# Design review: a nanobody against a VRR-NUC domain-containing protein

The target is a VRR-NUC domain-containing protein from the Patescibacteria group.

Target sequence: MAKRGKIGQARHDGKVQQRLNHYKDQGFSVKADLPDRAKPRKIGGRIPDIVAKKGKQLIVEEIETASTKNSDKDQQTRLREGTKKLGGTFKIIIAK

Starting nanobody, numbered sequentially rather than by an antibody scheme: EVQLVESGGGLVQPGGSLTLSCAASGSSISRSDMAWYRQAPGKKRELVAEIDITGEAYYMDSVKGRFTISRDNAKNSVYLQMNSLRAEDTAVYYCAATRYLRGRGQTTHWGQGTLVTVSS

The two are predicted to dock like this:
């Protein structure tokens, strides 16, 4: 059972926001799993941190900290396989 | 800095329709995500509908099929067409504009709100 402390959660959410801003700057339609926002669609039965779409391009990102990157394997596997079935690209981004 | 002014609220009977308008000034909305939120008495403000810079819209489940958000960047305006109104739609409705900054910052500007009352 992987949990982030307050500093780790802030690093995670900050990186999610950074990825959101990155894709918005590139003209994507983006959903991000952040407070007070519409959540991304479920993919593989799980809610990813980022779903970005532009035309037929689909990008799905999961943001991990060093403390969670190896303990979220089920989440990562489900998101990766679900994204592949939709023809998208799945990425894992490590927040420092 | 963008200023947002909502209009079109009022008293309407259940089943009725209203169109809310949000007029922006001070800067263009063309690079902003635009949204309508509402706040009913005693409740948290909640996202009702959003339309991003690509024109893709999102709706909360309870308004899907009844509400339509649209934007007209040339008129610097955003609209919410509300059909088949119900008593639970009674709220102050707010227009919001969000810009995303480099890195991880964002800014959101809010209007002052327009009251919608659905009552027989």
């Amino acid at each position: 059972m992987a949990k982030r402390g307050k500093i780790g959660q802030a690093r995670h959410d900050g990186k999610v926001q950074q990825r959101l801003n990155h894709y918005k700057d590139q003209g994507f339609s983006v959903k991000a799993d952040l407070p007070d926002r519409a959540k991304p669609r479920k993919i593989g039965g799980r809610i990813p941190d980022i779903v970005a779409k532009k035309g037929k391009q689909l990008i799905v990102e999961e943001i991990e900290t060093a403390s969670t990157k190896n303990s979220d394997k089920d989440q990562q596997t489900r998101l990766r396989e679900g994204t592949k079935k939709l023809g998208g690209t799945f990425k894992i981004i490590i927040a420092k | 800095e963008v200023q947002l002014v909502e209009s079109g609220g009022g008293l309407v009977q259940p089943g009725g329709s209203l169109t809310l308008s949000c007029a922006a000034s001070g800067s263009s909305i063309s690079r902003s995500d635009m949204a309508w939120y509402r706040q009913a008495p005693g409740k948290k403000r909640e996202l009702v509908a959003e339309i991003d810079i690509t024109g893709e819209a999102y709706y909360m489940d309870s308004v899907k099929g009844r509400f339509t958000i649209s934007r007209d960047n040339a008129k610097n305006s955003v609209y919410l067409q509300m059909n088949s109104l119900r008593a639970e739609d009674t709220a102050v409705y707010y227009c919001a504009a969000t810009r995303y900054l480099r890195g991880r910052g964002q800014t959101t500007h809010w209007g002052q709100g327009t009251l919608v009352t659905v009552s027989s």

However plausible they look, all structures and binding effects here are computed, not measured.

## CDR2 and the tip of CDR3

Trial 1 mutates the binder from Y to A at position 58 and from R to S at position 104. Y58, in CDR2, rests against target A38, while R104, in CDR3, lies along the target's helical G14, Q17 and Q18. With both applied, predicted binding is enhanced, and the variant becomes the template, the best design so far. A58 only grazes target K31 and A38, S104 still meets Q17 and Q18, and framework L47 gains contact with target R37. Shedding a positive charge may suit this lysine-rich target, though neither mutation is tested alone.

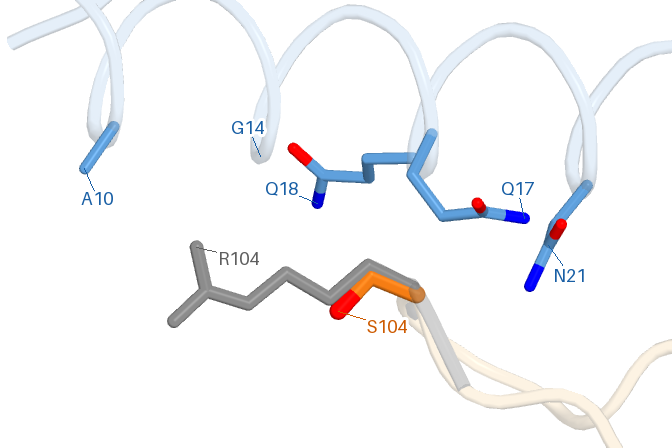
R to S at position 104, with the old side chain gray, the new one orange, and target A10, G14, Q17, Q18 and N21 blue. These views use one predicted model apiece and draw its polar contacts as dashes; the description keeps to bonds found in a majority of the models.

Trial 2 makes T to N at position 54 and A to W at position 58. T54 sits against the target's strand residue S29, and A58 skims K31 and A38. Think of the pair as a predicted upgrade to binding, and both carry forward. N54 hydrogen-bonds to target S29 and the G27 backbone, while W58 lies against K31 and A38. The amide's hydrogen bonds and the indole's broad surface could each contribute.

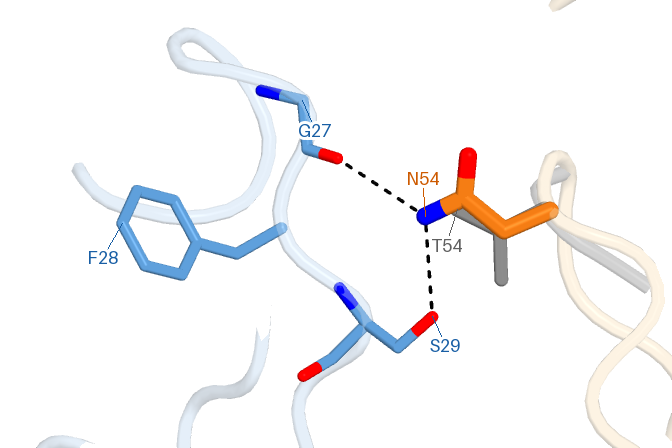
T to N at position 54, beside target G27, F28 and S29.

Trial 3 makes W to Y at position 58 and S to G at position 104. W58 covers target K31 and A38, and S104 meets Q17 and Q18. The computed consequence for complex formation is a large loss, so the template stays. Y58 keeps only target K31, and the G104 backbone bonds to N21. Binder E50 gains a salt bridge to target R37, but L47 leaves R37 and A38, and Y100 loses its bond to R37. A smaller ring or a more flexible CDR3 may shift how the binder sits on that target loop.

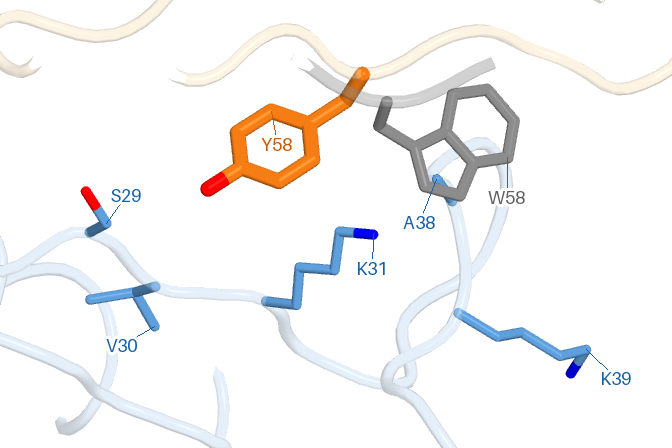
W to Y at position 58, near target S29, V30, K31, A38 and K39.

Trial 4 makes I to T at position 53 and A to K at position 57. Neither old residue touches the target consistently. With these installed, the nanobody is expected to prove a superior binder, and it becomes the template. The new residues make no lasting contact either. Framework Y37 gains a hydrogen bond to the backbone of target D36, while binder D52 loses its packing against S29. The effect may be indirect, as contacts at the mutated sites do not explain it.

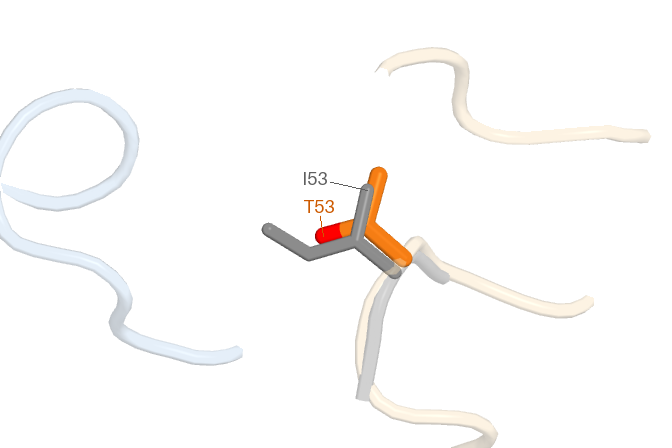
I to T at position 53, with no target residue near enough to draw.

## CDR3 along the target helix, with neighbouring loops

Trial 5 makes N to L at position 54 and Y to V at position 100. N54 bonds to target G27 and S29; Y100 lies across L20, N21 and K24 and bonds to R37. In silico, affinity declines relative to the template. L54 merely leans on target S29, and V100 reaches only N21 and K24. Binder D33 gains a salt bridge to target R37, but E50 loses its bridge to K31 and E56 its packing on S29. Neither new side chain can hydrogen-bond, which probably matters on this polar surface.

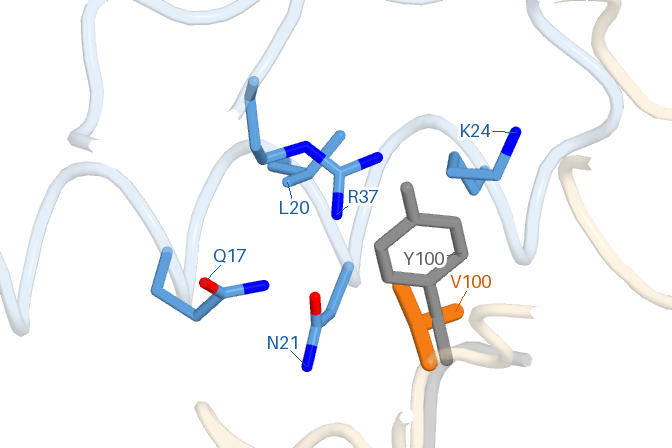
Y to V at position 100, among target Q17, L20, N21, K24 and R37.

Trial 6 makes E to D at position 50 and Y to E at position 100. E50 pairs with target K31, and Y100 spans the helix and R37. With these in place, the modelled binder appears to underperform the template by a wide margin. No reliable bound arrangement emerges, so new contacts are unknown. Aspartate may be too short for the lysine, and glutamate may be a poor neighbour for target L20.

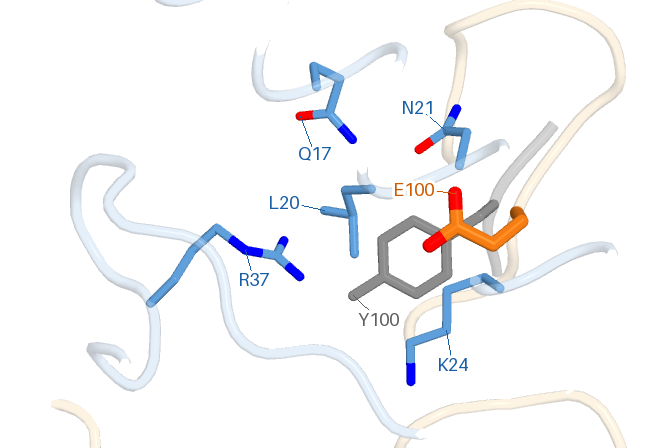
Y to E at position 100, overlaid on the template's pose near target L20, N21, K24 and R37.

Trial 7 makes G to D at position 103 and S to F at position 104. The G103 backbone bonds to target N21, and S104 rests on Q17 and Q18. With both applied, predicted binding is reduced. D103 only brushes those target residues, although F104 lies against both glutamines and bonds to N21 through its backbone. Glycine may allow a turn at position 103 that residues with side chains adopt less easily.

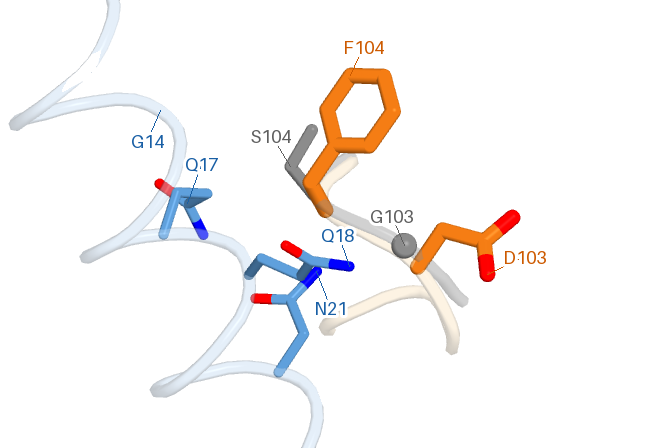
G to D at position 103 and S to F at position 104, beside target G14, Q17, Q18 and N21.

## The target's K31 and A38 patch, and N21

Trial 8 makes W to Y at position 58 and S to G at position 104. The old residues touch target K31 and A38, and Q17 and Q18, respectively. Think of this as a large predicted downgrade, as it is on the earlier template in trial 3. Here Y58 keeps only target A38, and G104 hardly reaches N21. Binder E50 loses its bridge to target K31, and G103 its bond to N21. Tyrosine covers just part of the patch in both models, suggesting that ring size matters.

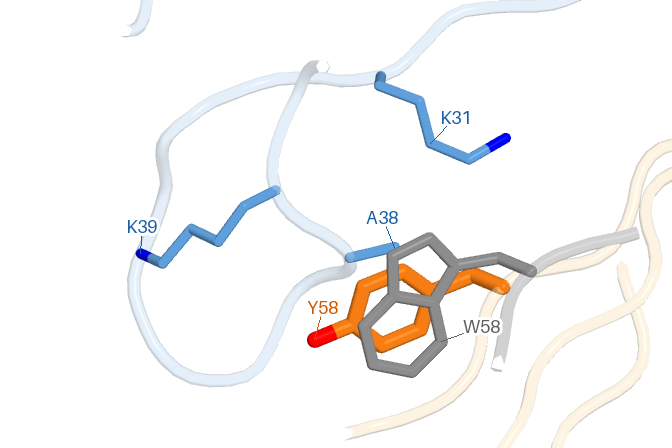
W to Y at position 58, beside target K31, A38 and K39.

Trial 9 makes W to I at position 58 and G to T at position 103. W58 lies on target K31 and A38, and G103 bonds to N21. The modelled consequence for complex formation is a large loss. I58 keeps both target partners, but T103 only skims Q18 and N21. Binder Y37, E50 and S104 also lose their respective interactions with target D36, K31 and Q17. These scattered losses suggest that one or both branched residues disturb the overall fit.

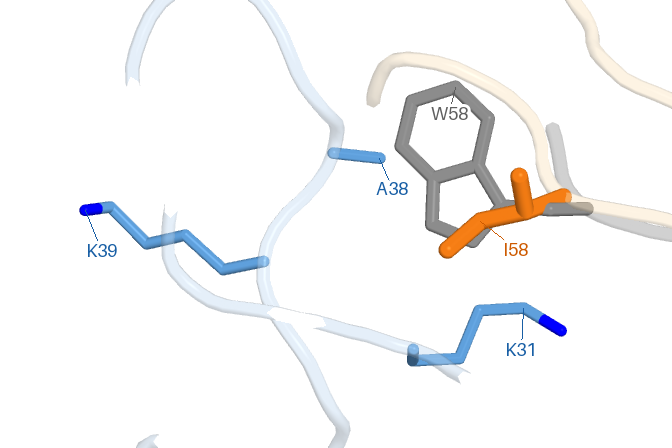
W to I at position 58, beside target K31, A38 and K39.

## Around target Q17, K24 and R37

Trial 10 makes D to I at position 33 and Y to S at position 100. D33, in CDR1, forms a salt bridge with target K24, which Y100 also touches along with L20, N21 and R37. With these installed, the nanobody is expected to prove a far inferior binder. It cannot be placed on the target with confidence. Removing both the countercharge and the ring plausibly leaves target K24 without a partner.

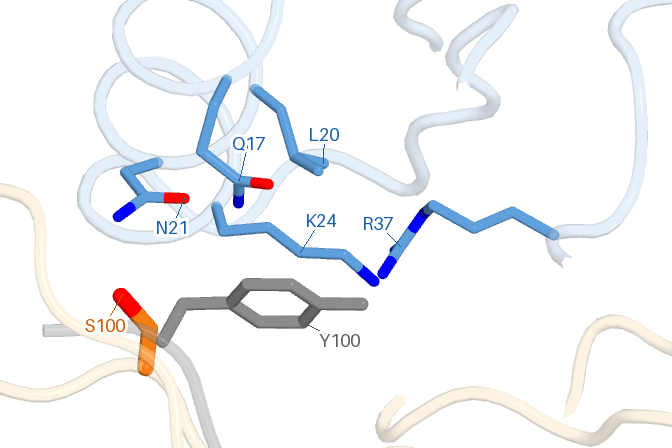
Y to S at position 100, overlaid on the template's pose near target L20, N21, K24 and R37.

Trial 11 makes Y to F at position 100 and S to V at position 104. Y100 covers the target helix and bonds to R37, while S104 meets Q17 and Q18. In silico, affinity is on par with the template, which is retained. F100 contacts target L20, N21, K24 and R37, V104 keeps both glutamines, and binder D52 regains packing on S29. The ring at position 100 therefore seems more important than its hydroxyl.

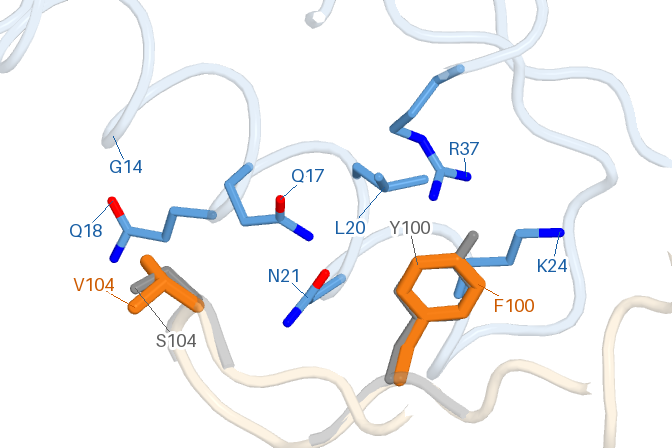
Y to F at position 100 and S to V at position 104, with target Q17, Q18, L20, N21, K24 and R37.

Trial 12 makes D to Y at position 33 and Q to D at position 106. D33 pairs with target K24, and Q106 hydrogen-bonds to Q17 and R37. With these in place, the modelled binder appears to fall far short of the template. Its placement is too uncertain to assign contacts. As in trial 10, removing the acid at position 33 is a plausible cause, but a second mutation clouds both cases.

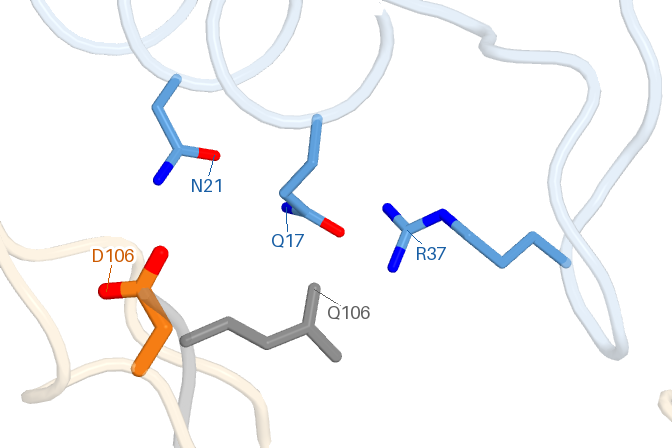
Q to D at position 106, overlaid on the template's pose near target Q17, N21 and R37.

Trial 13 makes N to S at position 54 and S to V at position 104. N54 bonds to target G27 and S29, and S104 touches Q17 and Q18. With both applied, binding is predicted to be reduced. V104 preserves its contacts, whereas S54 scarcely reaches its partners. Since valine is tolerated in trial 11, the shorter side chain at position 54 is the likelier cause.

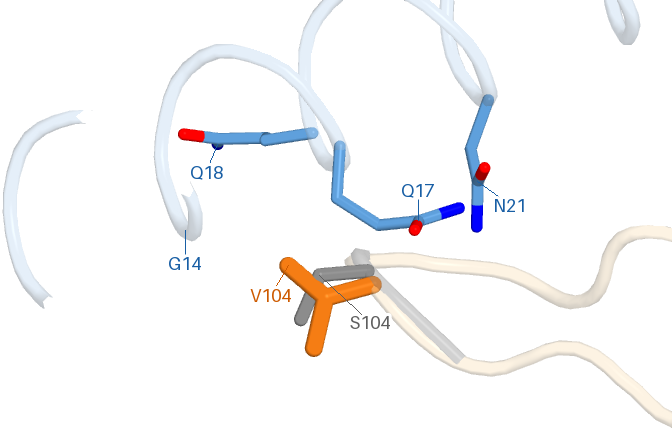
S to V at position 104, beside target G14, Q17, Q18 and N21.

Trial 14 makes S to G at position 104 and Q to Y at position 106. S104 rests on target Q17 and Q18, and Q106 bonds to Q17 and R37. Think of the pair as neutral for predicted binding, leaving the template unchanged. G104 grazes the helix, G103 loses its bond to target N21, and Y106 lies against Q17 and R37. Unless tyrosine is compensating, glycine costs little, which points toward position 58 in trials 3 and 8.

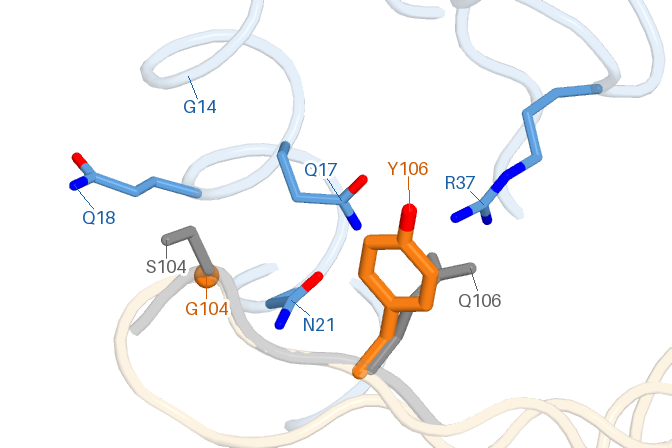
S to G at position 104 and Q to Y at position 106, with target G14, Q17, Q18, N21 and R37.

## CDR2 along target G27 to K31

Trial 15 makes N to D at position 54 and L to R at position 101. N54 bonds to target S29 and the G27 backbone, and the L101 backbone bonds to N21. The computed consequence for complex formation is a large loss. R101 keeps its backbone bond, but D54 only brushes target G27, F28 and S29, and binder E56 slips off S29. Aspartate lacks the amide donor that a backbone carbonyl needs, and arginine may also be unwelcome near this basic surface.

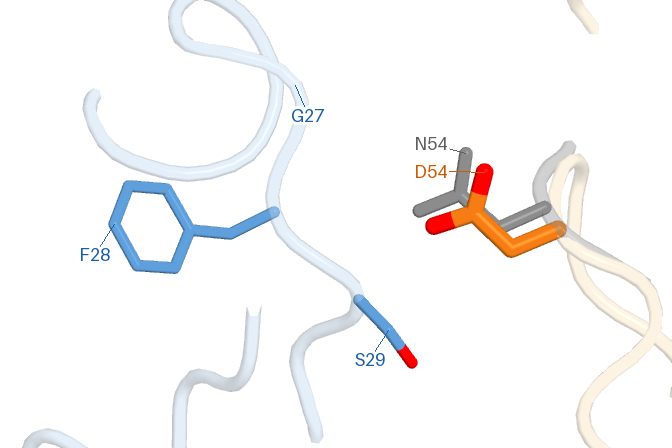
N to D at position 54, beside target G27, F28 and S29.

Trial 16 makes E to L at position 50 and G to S at position 103. E50 bridges to target K31, and G103 bonds to N21. With these installed, the nanobody is expected to prove a much poorer binder. The model settles on no trustworthy complex. Leucine cannot pair with lysine's charge and serine may strain the CDR3 turn, so either could be responsible.

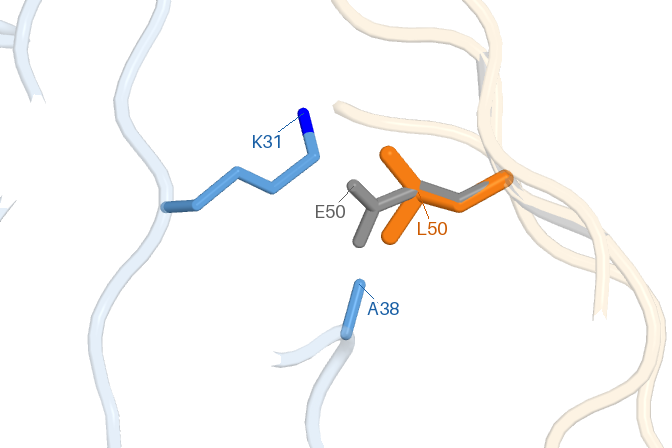
E to L at position 50, overlaid on the template's pose near target K31 and A38.

Trial 17 makes W to D at position 58 and S to G at position 104. W58 covers target K31 and A38, and S104 meets Q17 and Q18. In silico, affinity declines steeply relative to the template. D58 contacts and salt-bridges target K31, the G104 backbone bonds to N21, and binder D52 and R102 pick up target K24 and D25, respectively. However, binder Y37, E50 and G103 lose their bonds to target D36, K31 and N21. The new bridge to K31 seems merely to replace the old one while giving up the indole's surface.

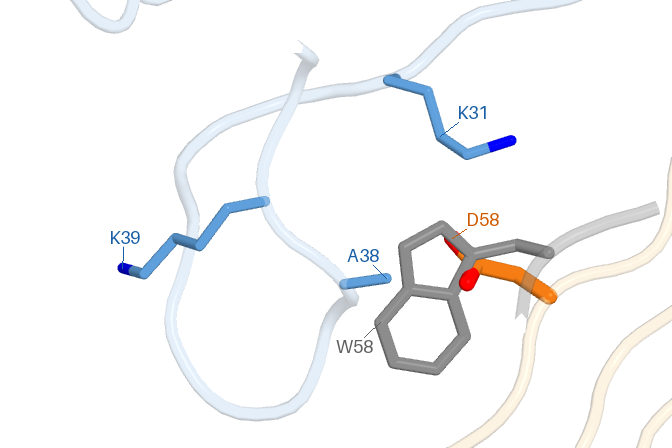
W to D at position 58, beside target K31, A38 and K39.

## The whole interface

The best design comes from trial 4 and is predicted to bind far better than the starting nanobody. It carries I to T at position 53, T to N at position 54, A to K at position 57, Y to W at position 58 and R to S at position 104.

Final sequence: EVQLVESGGGLVQPGGSLTLSCAASGSSISRSDMAWYRQAPGKKRELVAEIDTNGEKWYMDSVKGRFTISRDNAKNSVYLQMNSLRAEDTAVYYCAATRYLRGSGQTTHWGQGTLVTVSS

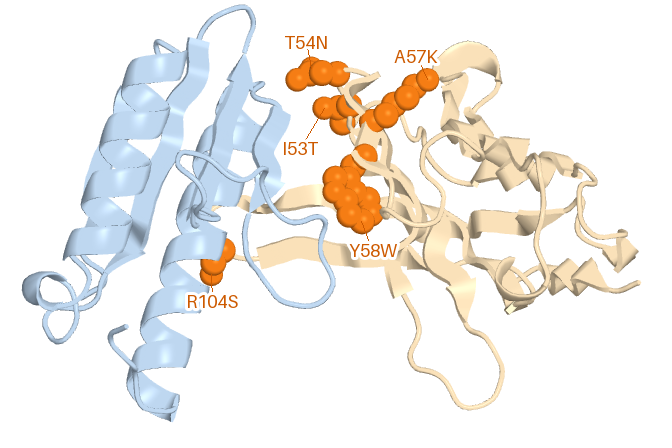
The final complex, with the target pale blue, the binder pale orange and side chains that differ from the start as orange spheres.

The predictions favor acids facing the target's lysines: binder D33 at K24, E50 at K31 and E56 at K53. Along the target's G27 and S29, they favor asparagine at position 54, with binder D52 also bonding to S29. They prefer tryptophan at position 58 over target K31 and A38, while framework Y37 and L47 hold the target loop from D36 to A38.

On the helix, they favor tyrosine or phenylalanine at position 100 and a CDR3 shape that presents the backbones of L101, G103 and G105 to target N21. Position 104 appears to accept small neutral residues, and position 106 glutamine or tyrosine.

They argue against removing or shortening the acids at positions 33 and 50, shrinking the aromatics at 58 and 100 to smaller side chains beyond that tolerated phenylalanine, losing the amide at 54, or adding a side chain at 103. Because every trial changes two residues, each of these preferences remains an inference.